# Fitting a nanobody to NHP2-like protein 1

The target was NHP2-like protein 1: MTEADVNPKAYPLADAQLTKTLLDLVQQSCNYKQLRKGANEATKTLNRGISEFIVMAADAEPLEIILHLPLLCEDKNVPYVFVRSKQALGRACGVSRPVIACSVTIKEGSQLKPQIQSVQQSIERLLV

The starting binder was this nanobody, numbered sequentially rather than by an antibody scheme: EVQLVESGGGLVQPGGSLRLSCAASGFRFTFAAMSWVRQAPGKGLEWVADIRIGRGETYYVDSVKGRFTISRDNAKKSLYLQMNSLRAEDTAVYYCARASLAFGEDREIDHRGQGTLVTVSS

In silico complex, binder last:
């Protein structure tokens, strides 16, 4: 899949290495009860100030149904990133259906905090 | 903890140029959309320009289009406003702010600096 196949509004887009790291962390976040699935649930976590970062799928059809999330993340100063596949994101979320957006949430004392912080820095580097 | 410090204002003649700077700290600057707003003497706040994260999509109020350029340097955590072809009506205190989703008159500005005065006068 080339960059020409991805909607340019799906920015920033994770490369293959970051995508693997993101999906692994999403799966672990689900196991630790630190994951909210779906665009509506992601919106709620942002409004409540409990989101660590947001992952979206660049192949959402239409992409416009999730494009309010980048704007909201910017307002809430929350990192966000696109991966290429809603099917892969759905599997990472532990469901058998596609997932177009999810939120990794804040949990005090989480064992995942170092990995979450590392991923947040990796996402930030995409924007340089 | 959030700090925004503006600089670069001064007295300039009509048609002149100034470059405003804003140093930011205490938040994830790279992930923040940023704005310049201004307040003319005796008037309310007027939104001037926005810059989105990343590739720097920019938006301007009609009265400054073609004359002002907003830019950012994420490595330096700095926001800039290049002002060219200045006019008397551009006289105002200019503030750096974190952007809101709203672009209307009822914009909420959670954090802004102390401002820098620009005076455009003969």
């Amino acid at each position: 899949m080339t960059e020409a196949d991805v909607n340019p509004k799906a920015y920033p887009l994770a490369d293959a290495q970051l995508t693997k790291t993101l999906l692994d962390l999403v799966q672990q976040s689900c196991n630790y009860k630190q994951l909210r699935k779906g665009a509506n649930e992601a919106t709620k976590t942002l409004n409540r100030g409990i989101s660590e970062f947001i992952v979206m799928a660049a192949d959402a059809e239409p992409l416009e149904i999730i494009l309010h999330l980048p704007l909201l993340c910017e307002d809430k100063n929350v990192p966000y990133v696109f991966v290429r596949s809603k099917q892969a994101l759905g599997r990472a979320c532990g469901v058998s259906r596609p997932v177009i957006a999810c939120s990794v949430t804040i949990k005090e004392g989480s064992q995942l905090k170092p990995q979450i912080q590392s991923v947040q820095q990796s996402i930030e580097r995409l924007l340089v | 903890e959030v700090q925004l410090v503006e600089s670069g204002g001064g007295l300039v003649q009509p048609g002149g140029s100034l470059r405003l700077s804003c140093a930011a700290s205490g938040f994830r600057f790279t992930f923040a959309a940023m704005s310049w707003v201004r307040q003319a003497p005796g008037k309310g706040l007027e939104w001037v320009a926005d810059i989105r994260i990343g590739r720097g999509e920019t938006y301007y109020v009609d009265s400054v289009k073609g004359r002002f350029t907003i830019s950012r340097d994420n490595a330096k955590k700095s926001l800039y406003l290049q002002m060219n072809s200045l006019r008397a009506e551009d006289t105002a205190v200019y503030y750096c702010a974190r952007a809101s989703l709203a672009f209307g008159e009822d914009r909420e500005i959670d954090h802004r600096g102390q401002g820098t005065l620009v005076t455009v006068s003969s």

The target site combined a largely hydrophobic patch (Pro79, Tyr80, Ile123, Leu127) with a polar stretch (Glu74, Asp75, Asn77). The nanobody's first binding loop, CDR1, lay across the patch, CDR2 reached from Glu74 to Tyr11, and CDR3 met the helix carrying Leu71 and Asp75. All structures and binding outcomes here are predictions, with no measurements behind them.

## CDR2 and its neighbours

Trial 1 put valine in place of the binder's Ile53 and proline in place of Arg55. Computed binding went down sharply. Ile53 had rested against target Glu74 and Tyr80, and Arg55 against Tyr11, but the variant had no reliable pose to show what changed.

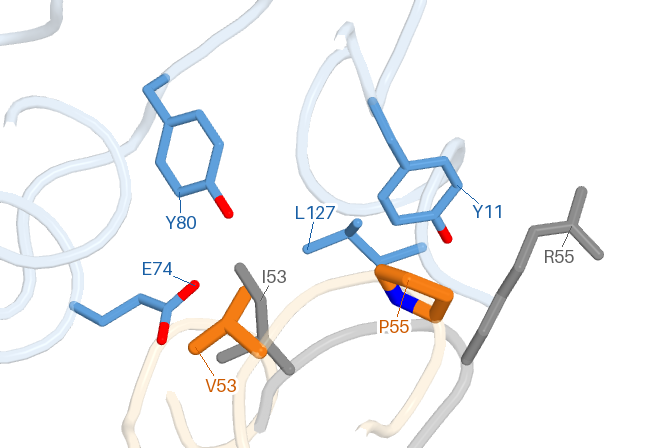
Valine 53 and proline 55 overlaid on the earlier pose near target Tyr11 and Tyr80, with old side chains gray, new ones orange and target residues blue. Here and below, any dashes link polar atoms that lie close in one sampled model; a bond that most other predictions lack is treated as absent in the text.

Trial 2 returned to the start, with isoleucine in place of Thr30, phenylalanine in place of Arg52 and alanine in place of Ile53. Predicted binding was weaker. The pose was uncertain, though losing Thr30's hydrogen bond to target Glu124 and Arg52's salt bridge to Glu74 may have contributed.

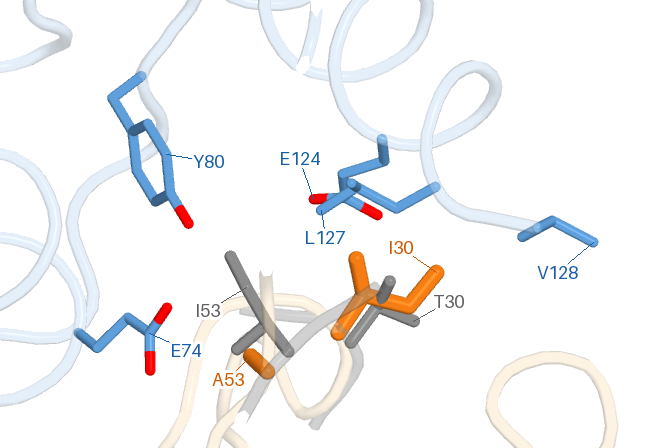
Isoleucine 30 and alanine 53 with target Glu74, Tyr80 and Glu124.

In trial 3, isoleucine stood in place of both Thr30 and Arg52, and methionine in place of Ser100. The predicted effect was negative. The same polar groups were gone, along with a serine that had grazed target Asp75, and no dependable structure emerged.

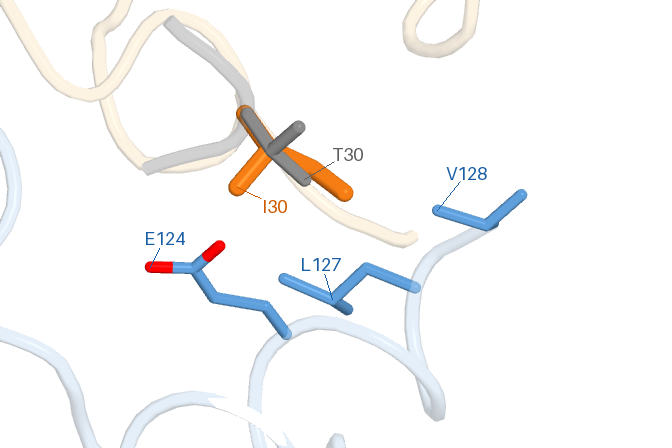
Isoleucine 30 with target Glu124, Leu127 and Val128.

Trial 4 tried arginine in place of Gly54 and proline in place of Arg55. Computed binding went up, making this the running best. Glycine had hardly reached the target, whereas Arg54 lay against its Lys9 and Tyr11. Pro55 kept the Tyr11 contact, and binder Ile53 gained one with Leu127. Added surface and a stiffer loop could both have helped.

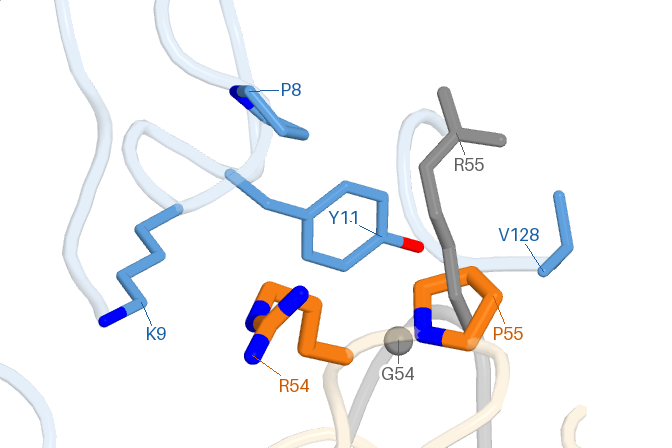
Arginine 54 and proline 55 near target Lys9 and Tyr11, with the old binder overlaid on the new pose.

## Around target Asp75 and Asn77

Trial 5, with serine in place of Arg98 and arginine in place of Ser100, was predicted to be neutral and was not kept. Arg98's hydrogen bond to the target's Asp75 backbone disappeared, as did its contact with Asn77 and Ser100's hydrogen bond to Asp75. The contacts did not explain why this cost so little.

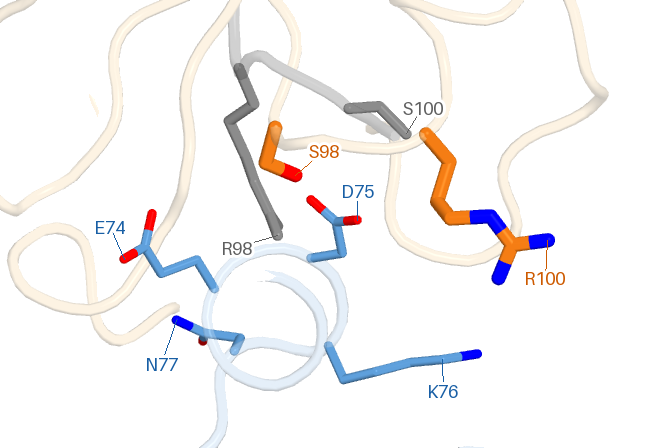
Serine 98 and arginine 100 with target Asp75 and Asn77.

With serine in place of Arg28 and lysine in place of Arg98, trial 6 gave weaker predicted binding. Ser28 still bonded to target Asn77 through its backbone, but lacked arginine's packing against Asn77 and Pro79. Lys98 only brushed Asn77. Since trial 5 had tolerated losing Arg98, position 28 seemed the likelier cause.

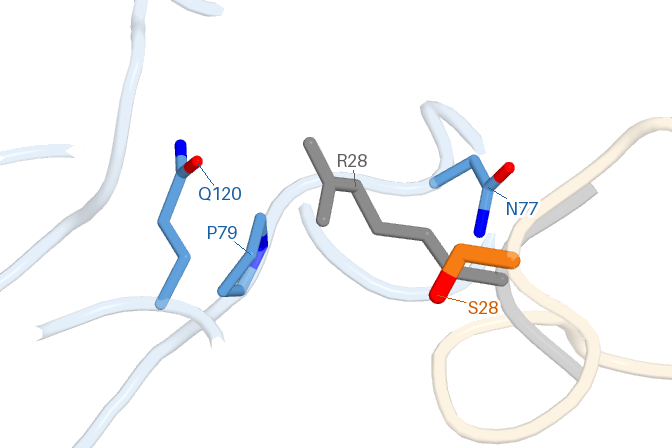
Serine 28 with target Asn77, Pro79 and Gln120.

## The hydrophobic patch and its rim

Trial 7 introduced glycine in place of Phe31, methionine in place of Ile53 and glutamine in place of Leu101. The predicted effect was strongly negative. Phe31 had nestled among target Pro79, Tyr80, Ile123, Glu124 and Leu127. Glycine presumably left that surface uncovered, although the variant could not be placed reliably.

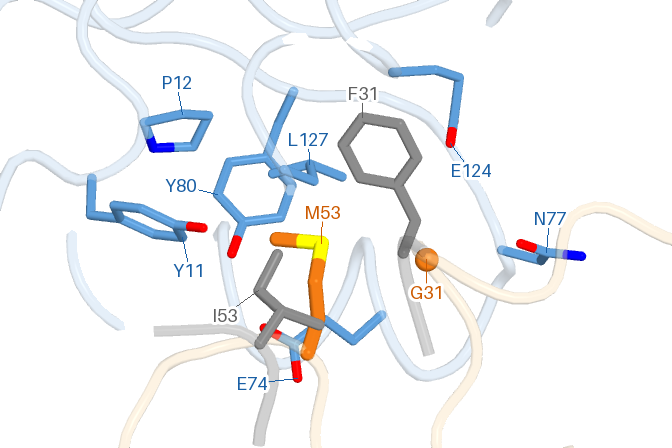
Glycine 31 and methionine 53 with target Glu74, Tyr80 and Leu127.

For trial 8, phenylalanine went in place of Arg52 and lysine in place of Arg98. Computed binding went down. Phe52 touched target Leu71 and Glu74, but an uncharged ring could not keep the salt bridge to Glu74. Lys98 also lacked the hydrogen bond to Asp75's backbone, so either loss may have mattered.

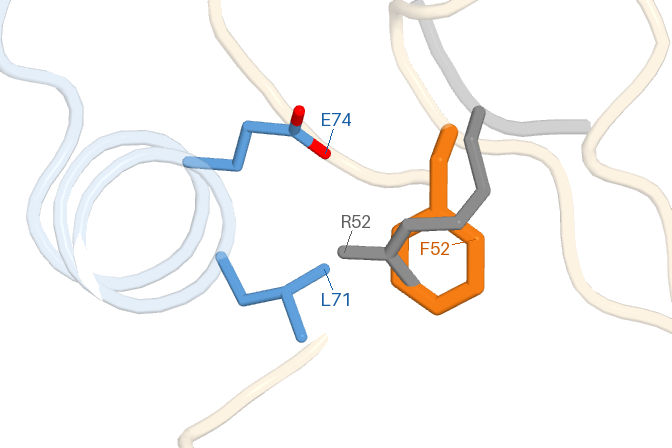
Phenylalanine 52 with target Leu71 and Glu74.

Trial 9 paired leucine in place of Phe31 with tryptophan in place of Arg107, and predicted binding was much weaker. No convincing pose was found. Arg107 had made no lasting target contact, which suggested that leucine, though hydrophobic, was a poor substitute for the broad aromatic ring.

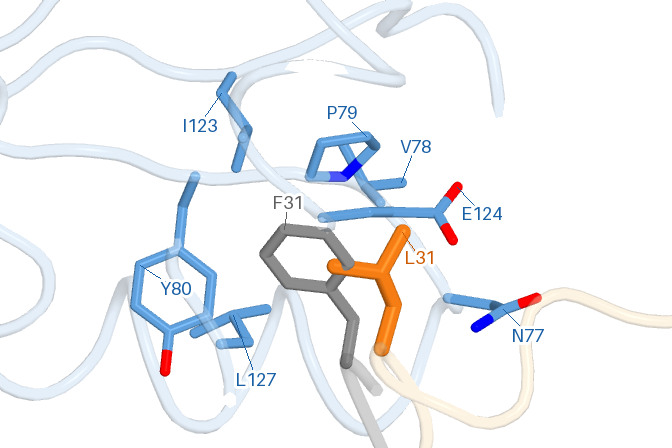
Leucine 31 with target Pro79, Tyr80, Ile123 and Leu127.

Valine in place of Phe31 and aspartate in place of Ile53, in trial 10, were together predicted to be highly deleterious. The binding geometry was unresolved, but valine offered less surface to the patch, and aspartate would have brought a negative charge beside target Glu74.

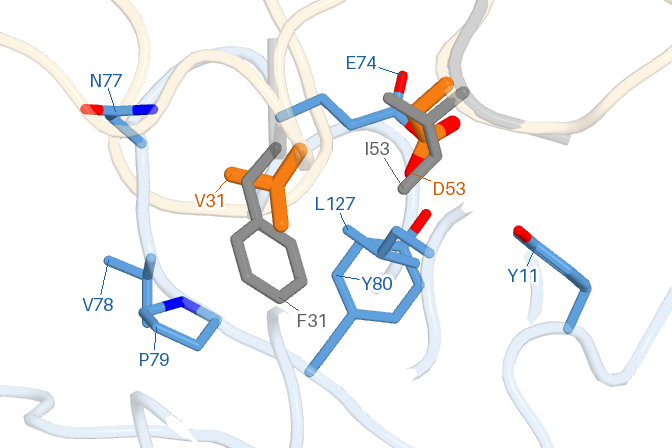
Valine 31 and aspartate 53 overlaid on the earlier pose near target Glu74, Pro79 and Tyr80.

Trial 11 used asparagine in place of Arg28 and leucine in place of Ser100. The predicted effect was negative. Asn28 kept the backbone hydrogen bond to target Asn77 and added a hydrogen bond to Glu124, but no longer lay against Asn77 and Pro79. Leu100 could not replace serine's bond to Asp75. The losses apparently outweighed the gains.

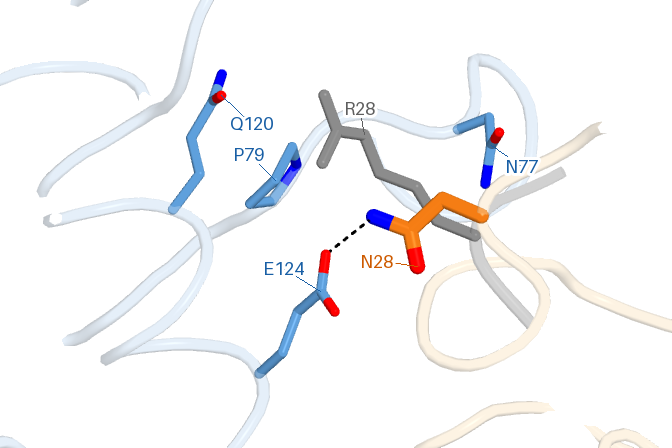
Asparagine 28 with target Asn77, Pro79 and Glu124.

Trial 12 put methionine in place of both Phe31 and Ile53, and aspartate in place of Glu105. Computed binding went down steeply. Met31 retained most of the ring's partners but missed target Ile123, Met53 added Tyr11, and position 105 still made no stable contact. These modest shifts hardly explained the drop, though flexible methionines may have fitted less snugly.

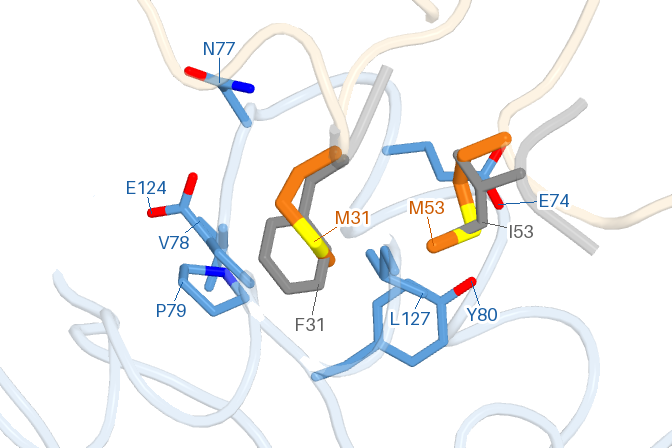
Methionines 31 and 53 with target Glu74, Pro79, Tyr80 and Leu127.

In trial 13, arginine in place of Ile53 and leucine in place of Arg54 made predicted binding far weaker. There was no trustworthy pose to inspect. A long, charged side chain may have suited the space by target Tyr80 and Leu127 poorly, and Arg54's contacts with Lys9 and Tyr11 were also at stake.

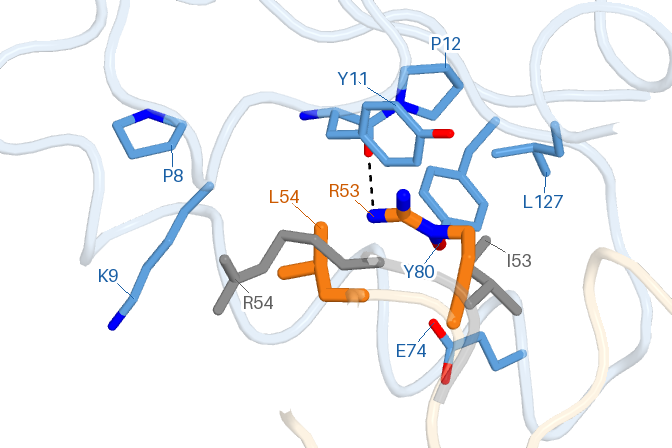
Arginine 53 and leucine 54 with target Lys9, Tyr11 and Tyr80.

Trial 14, still built on trial 4, had valine in place of Ile53 and glycine in place of Ala102. The pair was predicted to be beneficial and became the running best. Val53 gave up target Tyr80, stayed against Glu74 and Leu127, and hydrogen-bonded to Glu74 through its backbone. Gly102 skimmed Asp75, and the binder's own Asn74 bonded to the backbone of target Leu127. Valine 53 with proline 55 had fared badly in trial 1, so context, perhaps Arg54 or Gly102, seemed to matter.

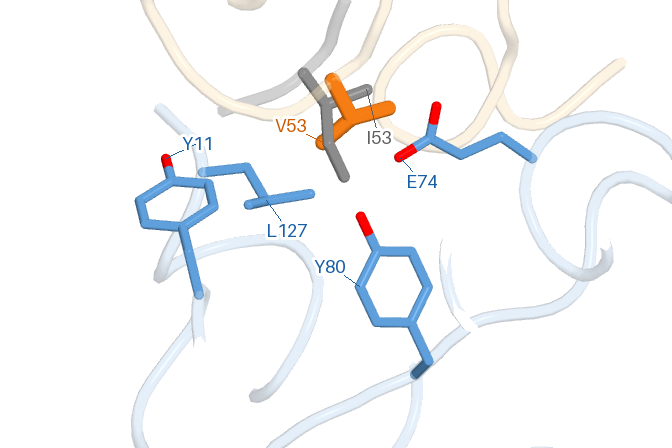
Valine 53 with target Tyr11, Glu74, Tyr80 and Leu127.

Trial 15 added tyrosine in place of Phe27, alanine in place of Thr30 and leucine in place of Asp110. Predicted binding was stronger, and the mutations were kept. Tyr27 preserved the contact with target Asn77, while Ala30 held on to Leu127 but lost Glu124. Leu110 only grazed target Asp75, though removing a negative charge nearby may have helped. Binder Arg98 gained hydrogen bonds to the backbone of Glu74 and Asp75, and Ser100 gained one to Asp75, while Arg52 lost contacts, including a salt bridge to Asp75.

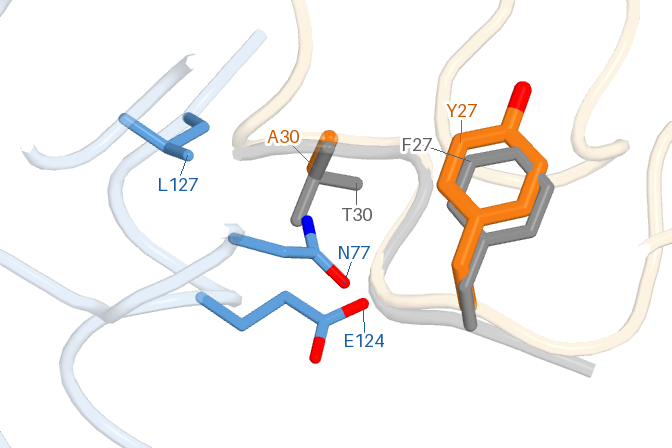
Alanine 30 and tyrosine 27 with target Asn77, Glu124 and Leu127.

## The whole interface

The best design combined the mutations of trials 4, 14 and 15, with a confidently modelled interface and far stronger predicted binding than the start: EVQLVESGGGLVQPGGSLRLSCAASGYRFAFAAMSWVRQAPGKGLEWVADIRVRPGETYYVDSVKGRFTISRDNAKKSLYLQMNSLRAEDTAVYYCARASLGFGEDREILHRGQGTLVTVSS

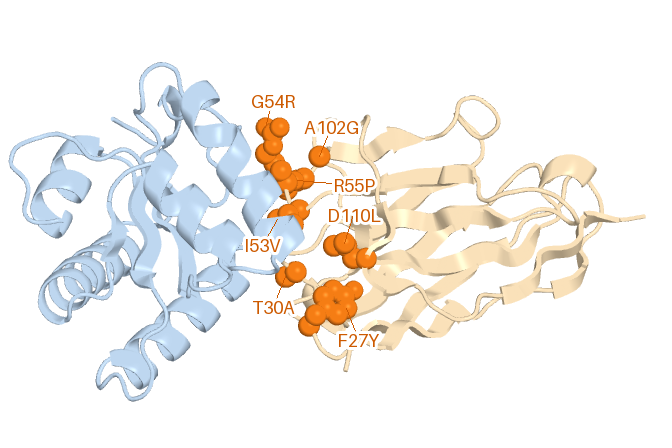
The final complex, with the target pale blue, the binder pale orange and side chains that differ from the start as orange spheres.

Against this target, the predictions favored phenylalanine at binder position 31, covering the patch from Pro79 to Leu127, and a compact, branched hydrophobic residue at 53. Around that core they favored arginines: at 28 against target Asn77 and Pro79, at 52 paired with Glu74, and at 54, followed by proline, against Lys9 and Tyr11. Binder Arg98 and Ser100 supplied hydrogen bonds near target Asp75, though they appeared more replaceable, and Phe103 covered target His68 and Leu71.

The predictions disfavored replacing Phe31, shortening Arg28, making position 52 hydrophobic, or putting a charge or methionine at 53. Each of these mutations came with others, so the individual preferences remain inferences.